Designing a minibinder against otoconin-22

The target is the phospholipase A2 homolog otoconin-22 from Xenopus laevis.

Target sequence: TPAQFDEMIKVTTIIYGLANFSDYGCHCGLNNQGMPVDDIDWCCHSQDCCYNKAEMSGCNPVTQTYRFYVEEQKKVECMKASNRCEKMICECDEKAANCFRKELEDYNIYFRNFSSLGACRGPRPFC

Starting minibinder sequence: QQLGHKSEPEIRAIVAALIAANGGRPDPAELADLRERLPPENHEVFDEVARREVEKARERLRRAQ

Backbone model:
Amino acid sequence: TPAQFDEMIKVTTIIYGLANFSDYGCHCGLNNQGMPVDDIDWCCHSQDCCYNKAEMSGCNPVTQTYRFYVEEQKKVECMKASNRCEKMICECDEKAANCFRKELEDYNIYFRNFSSLGACRGPRPFC
Amino acid sequence: QQLGHKSEPEIRAIVAALIAANGGRPDPAELADLRERLPPENHEVFDEVARREVEKARERLRRAQ
């Protein structure tokens, strides 16, 4: 769920949490229209694609909880005993959190609440 | 229309948004128009930001094709 994802982001990025990405660019949060505006927004587009695959398999990323643990160097590991849906969702979130950590240097506050400006138009890239 | 002074992050967001709005493809004419609208004190920062954002956009296009 978003609660586990928030915890995961806080562990992998230290100073950021889900609030920093819940309405960012054209693809972070509930937004999914237009081309991604930066590499962080591409992380979110990839997570959207990952969630779509989980949903097609009968999973629900919004409601299904998972557990993870943290190894040295802030590496996240999804619990192996998780059921299929928990594993799929956890892996989607892990990839997104690692993607955010990689691209964090380019985080831009001017992309917060960006989609409400009507700038996210046109087709989104395929998965 | 002429724009007021912009910070580096704001210029970066405007340039990135222009590229995204054009399907991820940099348009030199649009970028030149934006540069002309910015005050002269922004031009050095604009040139560096635009160079970086165009390079990133072109790399993404190469990987997609």
């Amino acid at each position: 769920t978003p609660a586990q994802f928030d915890e995961m982001i806080k562990v992998t990025t230290i100073i950021y949490g889900l609030a920093n990405f819940s309405d960012y660019g054209c693809h972070c949060g509930l937004n999914n229209q237009g081309m991604p505006v930066d590499d962080i927004d591409w992380c979110c587009h990839s997570q959207d694609c990952c969630y779509n695959k989980a949903e097609m398999s009968g999973c629900n990323p919004v409601t299904q909880t998972y557990r993870f643990y943290v190894e040295e160097q802030k590496k996240v590991e999804c619990m192996k005993a998780s059921n299929r849906c928990e594993k799929m969702i956890c892996e989607c979130d892990e990839k997104a959190a690692n993607c955010f950590r990689k691209e964090l240097e380019d985080y831009n506050i001017y992309f917060r609440n960006f989609s409400s400006l009507g700038a996210c138009r046109g087709p989104r890239p395929f998965c | 229309q002429q724009l007021g002074h912009k910070s580096e992050p704001e210029i970066r967001a405007i340039v990135a948004a222009l590229i995204a709005a054009n399907g991820g493809r940099p348009d030199p004419a649009e970028l030149a128009d934006l540069r002309e609208r910015l005050p002269p004190e922004n031009h050095e920062v604009f040139d560096e930001v635009a160079r970086r954002e165009v390079e990133k956009a072109r790399e993404r296009l190469r990987r997609a094709q």

Every structure and binding effect described here is predicted by computation, not measured.

1. What does R60F do in the binder's third helix, where R60 forms a salt bridge with target D39 and rests against target W42? The replacement is predicted to be neutral, so the parent sequence stays. The binder shifts, and F60 meets target M35, P36, P123 and P125. Binder A13 gains contact with target Y110, and binder A20 and A21 reach target A119, the latter through a backbone hydrogen bond. Meanwhile, binder R12 and K56 release target D106, and A20 leaves target V37. The new, mostly nonpolar contacts may offset the lost ones.

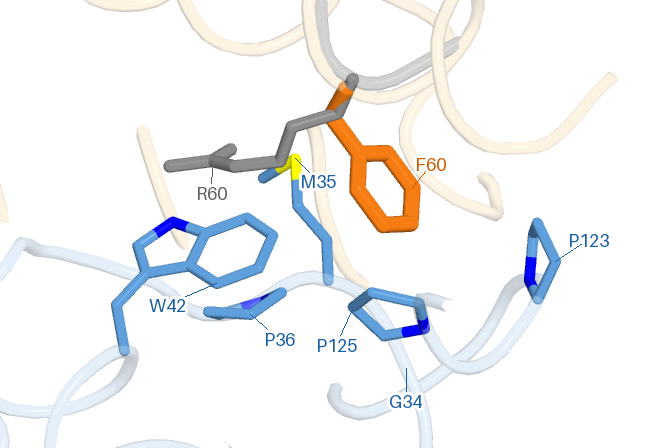
R60F near target M35, P36, W42, P123 and P125, with the old binder laid onto the new pose, the old side chain gray, the new one orange and target residues blue. Only one of the repeated predictions is pictured each time, with dashes for its possible hydrogen bonds; a bond that most other predictions lack is treated as absent in the text.

2. How does the first helix respond to A13T and A17K, replacing alanines that touch target F111 and F114, respectively? The pair is predicted to be strongly deleterious and is dropped. The binder can no longer be placed reliably. Larger, more polar side chains may fit poorly against these aromatic rings, though either replacement could be responsible.

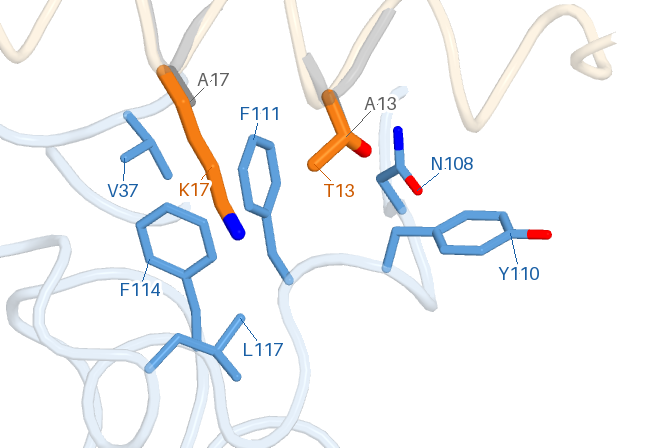
A13T and A17K laid onto the parent's pose, near target Y110, F111 and F114.

3. What comes of combining P9A, A16E, G23Y and G24A? Binder P9 lies against target Y110 and hydrogen-bonds through its backbone to target N108, A16 touches target F111, and both loop glycines graze target M35. This design is predicted to be highly deleterious and is set aside, with no dependable binding arrangement. A charge beside F111 or the loss of flexible glycines could be costly, but the effects cannot be separated.

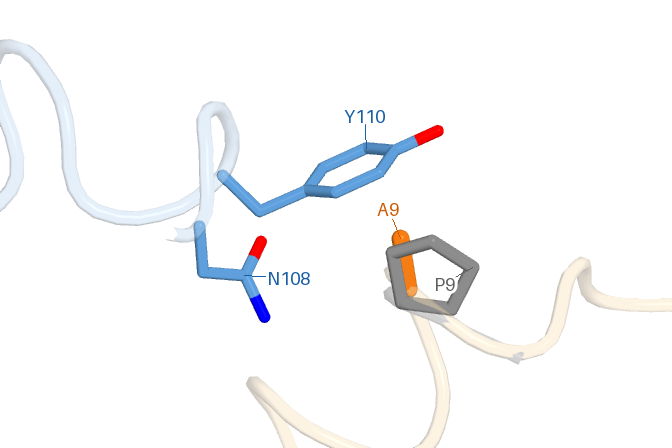
P9A laid onto the parent's pose, beside target N108 and Y110.

4. What about A13V alone, at the binder alanine that touches target F111? It is predicted to be strongly deleterious, and the parent sequence is retained. No convincing complex emerges. Valine is nonpolar like alanine, so shape is the likelier problem: its branched side chain may not fit where the helix approaches F111. Threonine has a similar shape, which could also account for design 2.

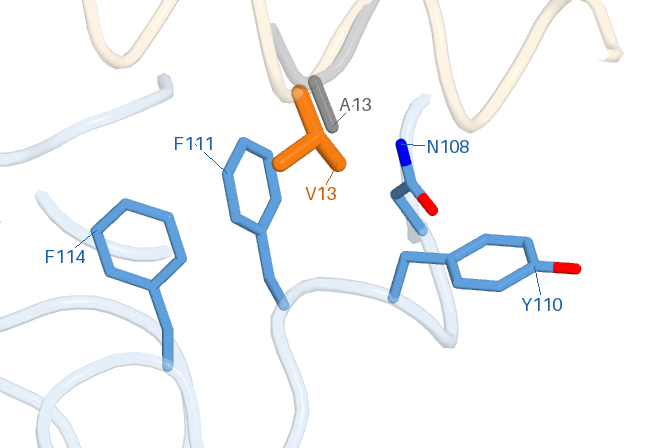
A13V among target N108, Y110, F111 and F114.

5. How do A13P and A16L fare, given that both binder alanines contact target F111? Together they are predicted to be severely deleterious, and neither is kept here. The binder's position becomes uncertain. Proline lacks the backbone hydrogen a helix needs and disturbs a position already sensitive to valine, making it the likelier cause. The result says little about leucine at 16.

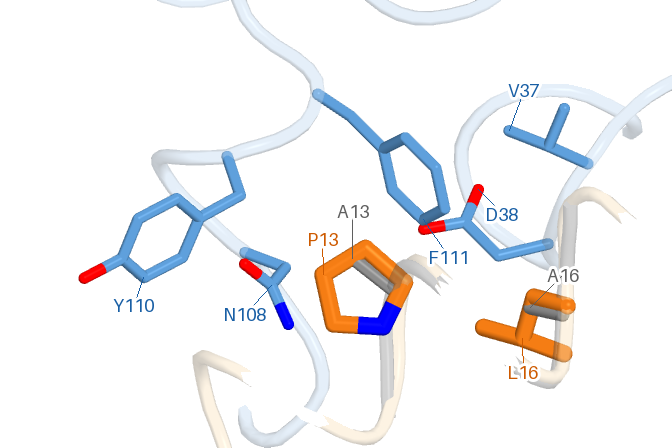
A13P and A16L near target V37, D38, Y110 and F111.

6. What follows from R12D and A20I, when binder R12 hydrogen-bonds to the backbone of target D106 and binder A20 sits against target V37? The combination is predicted to be strongly deleterious and is discarded, having no trustworthy placement. Aspartate would bring a negative charge near the acidic D106, while isoleucine may crowd the loop around V37. Either could matter.

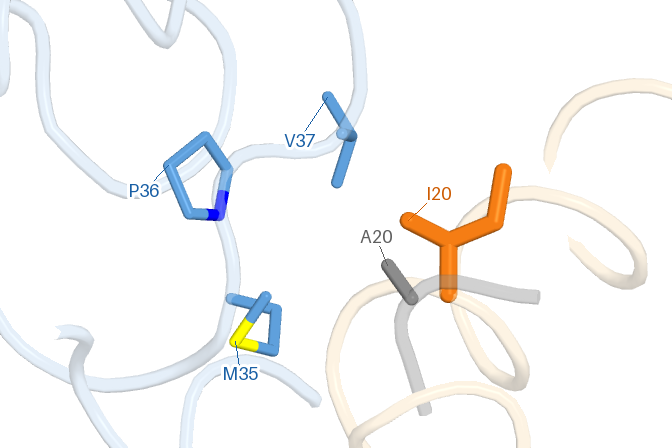
A20I beside target M35, P36 and V37.

7. What is the effect of S7E, P9A, R12G and K56M together? Binder S7 brushes target Y110, P9 contacts target N108 and Y110, R12 bonds to the backbone of target D106, and K56 forms a salt bridge with that aspartate. The set is predicted to be highly deleterious, so the parent sequence stands. No reliable complex is found. Removing positive charges near D106 and putting glycine in a helix are both plausible causes.

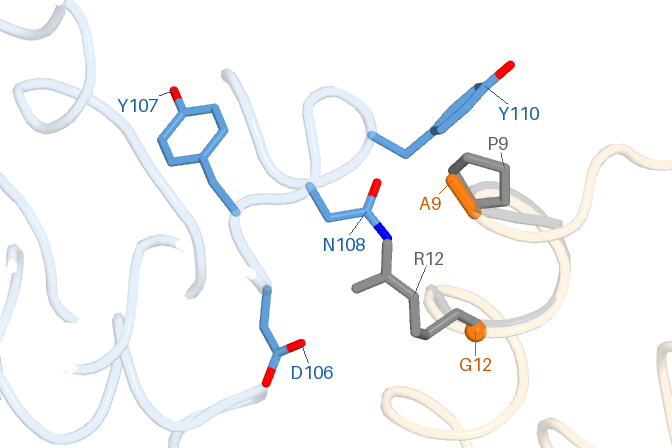
P9A and R12G laid onto the parent's pose, near target D106, Y107, N108 and Y110.

8. Where do A17Q, G23Y, R52A and R60I lead? Binder A17 touches target F114, G23 and R52 lightly contact target M35 and D106, respectively, and R60 engages target D39 and W42. This design is predicted to be strongly deleterious and is not carried forward. How it would dock is unclear. Losing arginines near an acidic surface may contribute, although design 1 shows that R60 can be replaced in some circumstances.

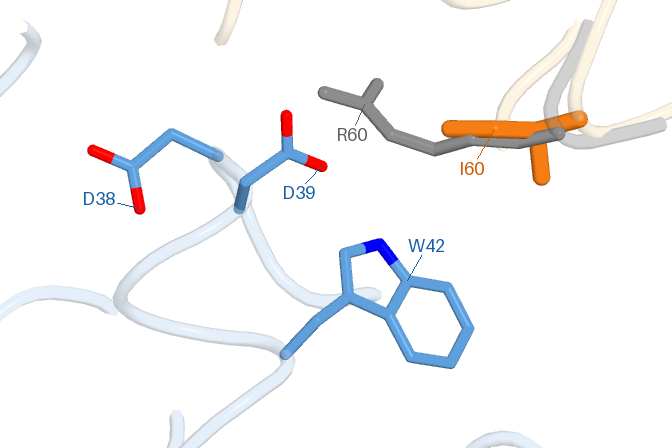
R60I laid onto the parent's pose, near target D38, D39 and W42.

9. What happens with I14L and A64M, at binder positions in the first and third helices that have no lasting target contact? The pair is predicted to be beneficial and becomes the new parent sequence. M64 now reaches target W42, while L14 still has no steady partner on the target. Methionine's long, flexible side chain suits an aromatic surface and may extend the interface, but leucine could also help by favoring the helix.

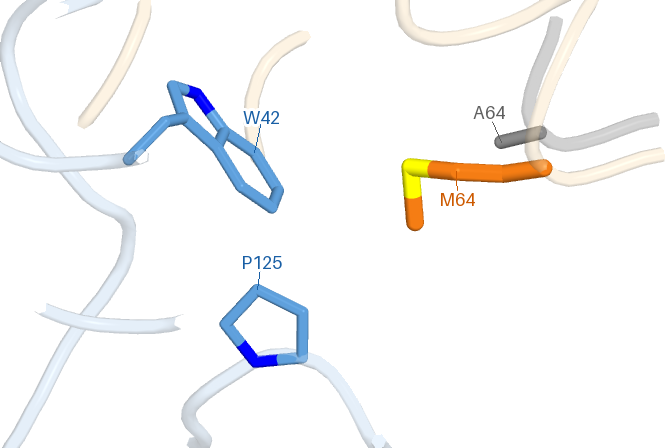
A64M near target W42 and P125.

10. How does this parent sequence take P9S, A16V, R52H and K56A? Binder P9 contacts target N108 and Y110, A16 touches target F111, and both R52 and K56 now form salt bridges with target D106. The replacements are predicted to be severely deleterious and are dropped. The prediction does not settle on a complex. Giving up the charge pairing with D106 is a reasonable explanation, though the first-helix replacements may share the blame.

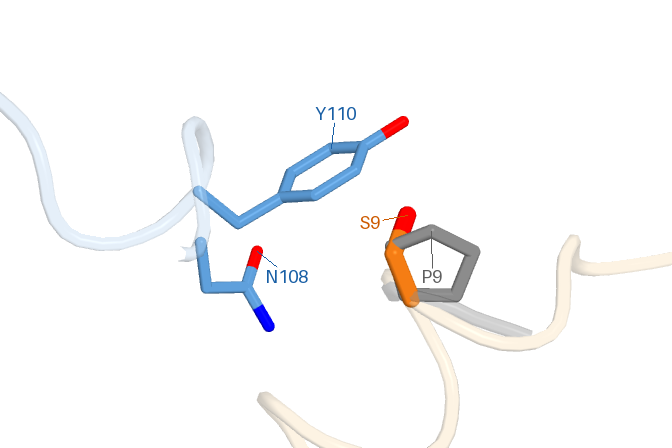
P9S laid onto the parent's pose, beside target N108 and Y110.

11. What does F46Y change, at a third-helix binder position with no steady target contact? Adding this hydroxyl group is predicted to be beneficial, and Y46 joins the parent sequence. The tyrosine makes no lasting target contact either, so the contacts do not explain the gain. An effect on the binder's own fold is possible.

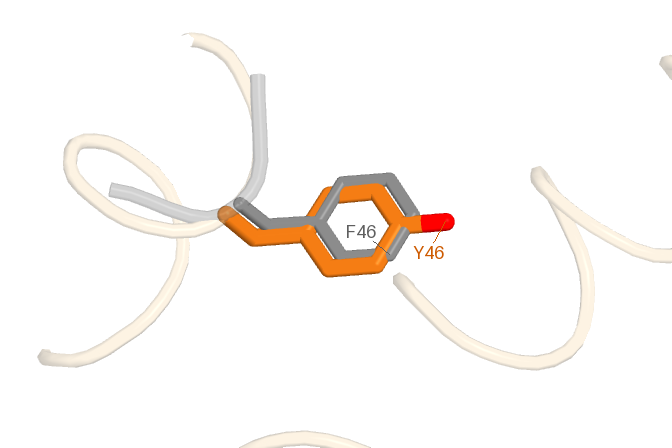
F46Y in the binder, with no target residue close enough to be drawn.

12. What results from A17T alone, where the binder's alanine lies against target F114? The replacement is predicted to be neutral, leaving the parent sequence as it is. T17 keeps the contact with F114. This position appears to have room for a small branched side chain, without an evident advantage.

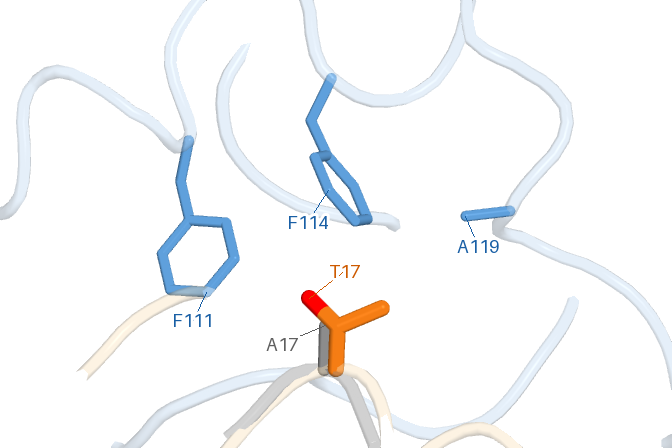
A17T near target F111, F114 and A119.

13. And A20L, at the binder alanine beside target V37? On its own it is predicted to be strongly deleterious, and it is not adopted. The binder loses any well-defined placement. Leucine would suit valine chemically, so the likely obstacle is limited space against the target loop. The same crowding may have affected isoleucine in design 6.

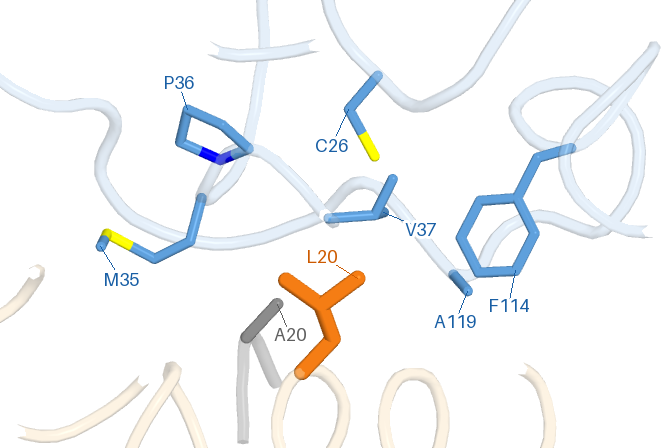
A20L among target M35, P36, V37, F114 and A119.

14. How do E10R and A20Q perform, replacing binder residues that touch target Y110 and V37, respectively? This pairing is predicted to be highly deleterious, so the parent sequence remains. No credible docking arrangement appears. Glutamine fits the pattern of larger residues faring poorly at 20, which leaves the effect of reversing the charge at 10 unresolved.

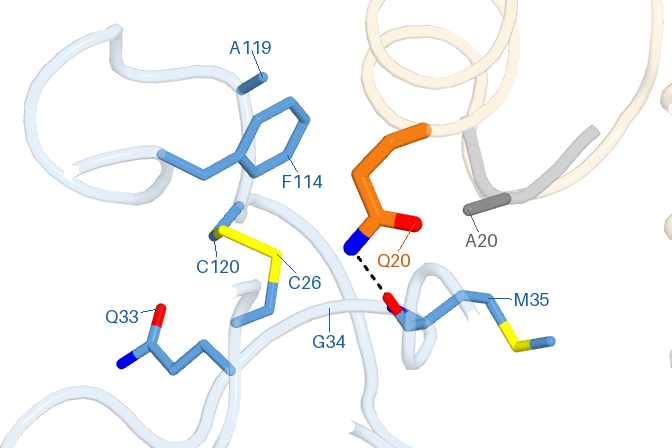
A20Q near target Q33, G34, M35, F114 and A119.

15. What does M64I do, now that the binder's methionine only skims target W42 and P125? It is predicted to be strongly deleterious, and methionine stays. I64 has no persistent target contact. The shorter, branched isoleucine may lack the reach or suit the helix less well, but losing such light contacts hardly explains so large an effect.

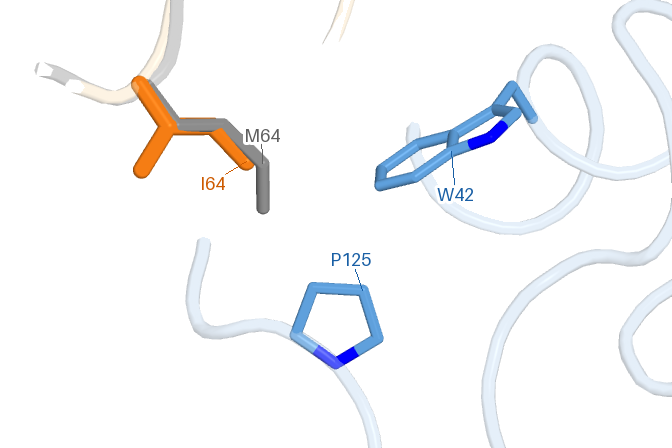
M64I near target W42 and P125.

16. What comes of H5F, A16L, A17T and E48R together? Binder A16 and A17 touch target F111 and F114, respectively, while H5 and E48 have no steady target contacts. The combination is predicted to be beneficial, and all of it enters the parent sequence. L16 and T17 keep those aromatic partners, and F5 and R48 make no lasting target contact. Binder K56 gains a salt bridge with target D39, while binder R12 loses its hydrogen bond to target D106. Leucine may cover F111 more fully, and added positive charge may suit the acidic surface, but no single replacement can be credited. The tolerance of L16 does point further toward proline as the trouble in design 5.

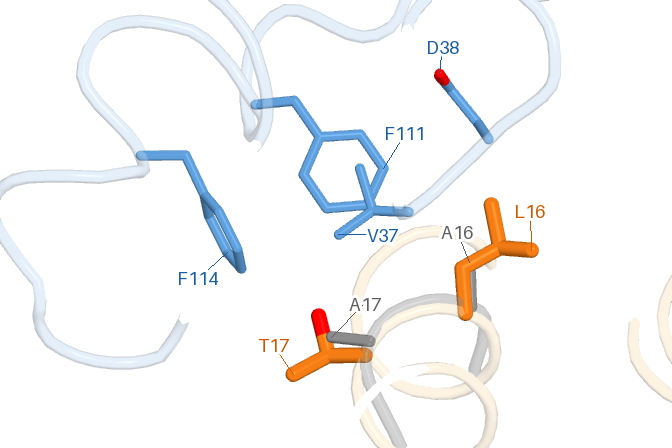
A16L and A17T near target V37, D38, F111 and F114.

17. What about E10V with R60V? Binder E10 rests against target Y110 and now hydrogen-bonds to it, while R60 pairs with target D39 and contacts target W42. The design is predicted to be severely deleterious and is set aside, with no reliable placement. Valine can supply neither side-chain polar interaction, and at 60 it may be too short to find compensating contacts as phenylalanine did.

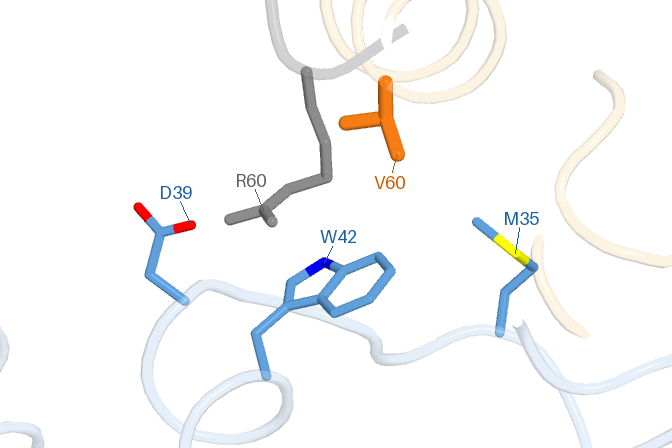
R60V near target M35, D39 and W42.

18. How does P9M fare, where the binder's proline touches target Y110 and hydrogen-bonds through its backbone to target N108? It is predicted to be neutral, so P9 is retained. M9 preserves the hydrogen bond and lies against target N108, I109 and Y110. A backbone bond need not depend on the side chain, which probably explains the tolerance, and the broader contact brings no clear gain.

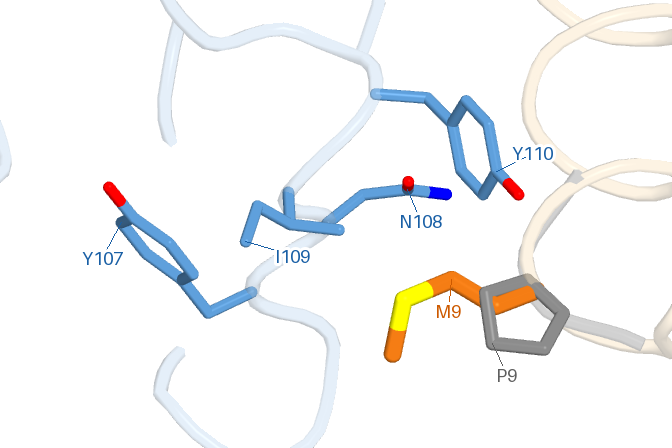
P9M near target Y107, N108, I109 and Y110.

The best design overall is design 16, which carries H5F, I14L, A16L, A17T, F46Y, E48R and A64M. It is predicted to be far better than the starting minibinder, and its interface is modelled with confidence.

Final sequence: QQLGFKSEPEIRALVLTLIAANGGRPDPAELADLRERLPPENHEVYDRVARREVEKARERLRRMQ

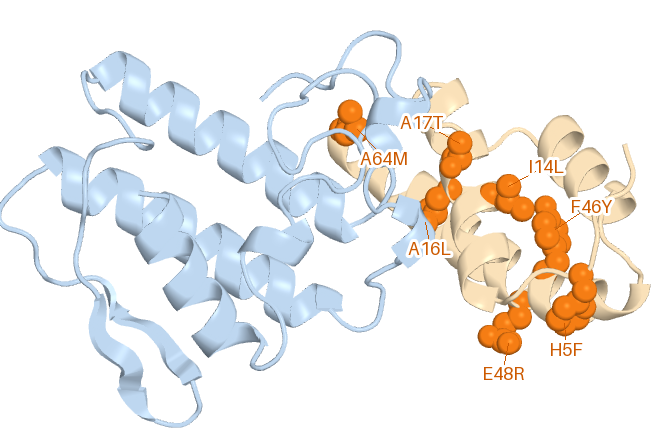
The final complex, with the target pale blue, the binder pale orange and side chains that differ from the start shown as orange spheres.

What does this target want from a binder? The predictions favor a helix fitted closely against target Y110, F111, F114 and V37. Binder positions 13 and 20 do best as alanine: valine at 13 and leucine at 20 are each predicted to be strongly deleterious alone, and every other replacement there belongs to a design that fared poorly. Position 16 accommodates leucine against F111, and 17 takes alanine or threonine against F114. At 9, proline or methionine maintains the backbone bond to target N108 and the contact with Y110, which binder E10 also hydrogen-bonds to.

In the third helix, the predictions favor long, positive side chains facing the target's aspartates: R52 with D106, K56 with D39 and D106, and R60 with D39 while lying against W42. Phenylalanine at 60 is tolerated with a shifted pose. Methionine is preferred to isoleucine at 64, and tyrosine to phenylalanine at 46, for reasons the contacts leave largely unexplained. The clearest thing to avoid is added bulk at 13 and 20. Proline at 13 and removal of several positive charges also look risky, though those were tested only alongside other replacements.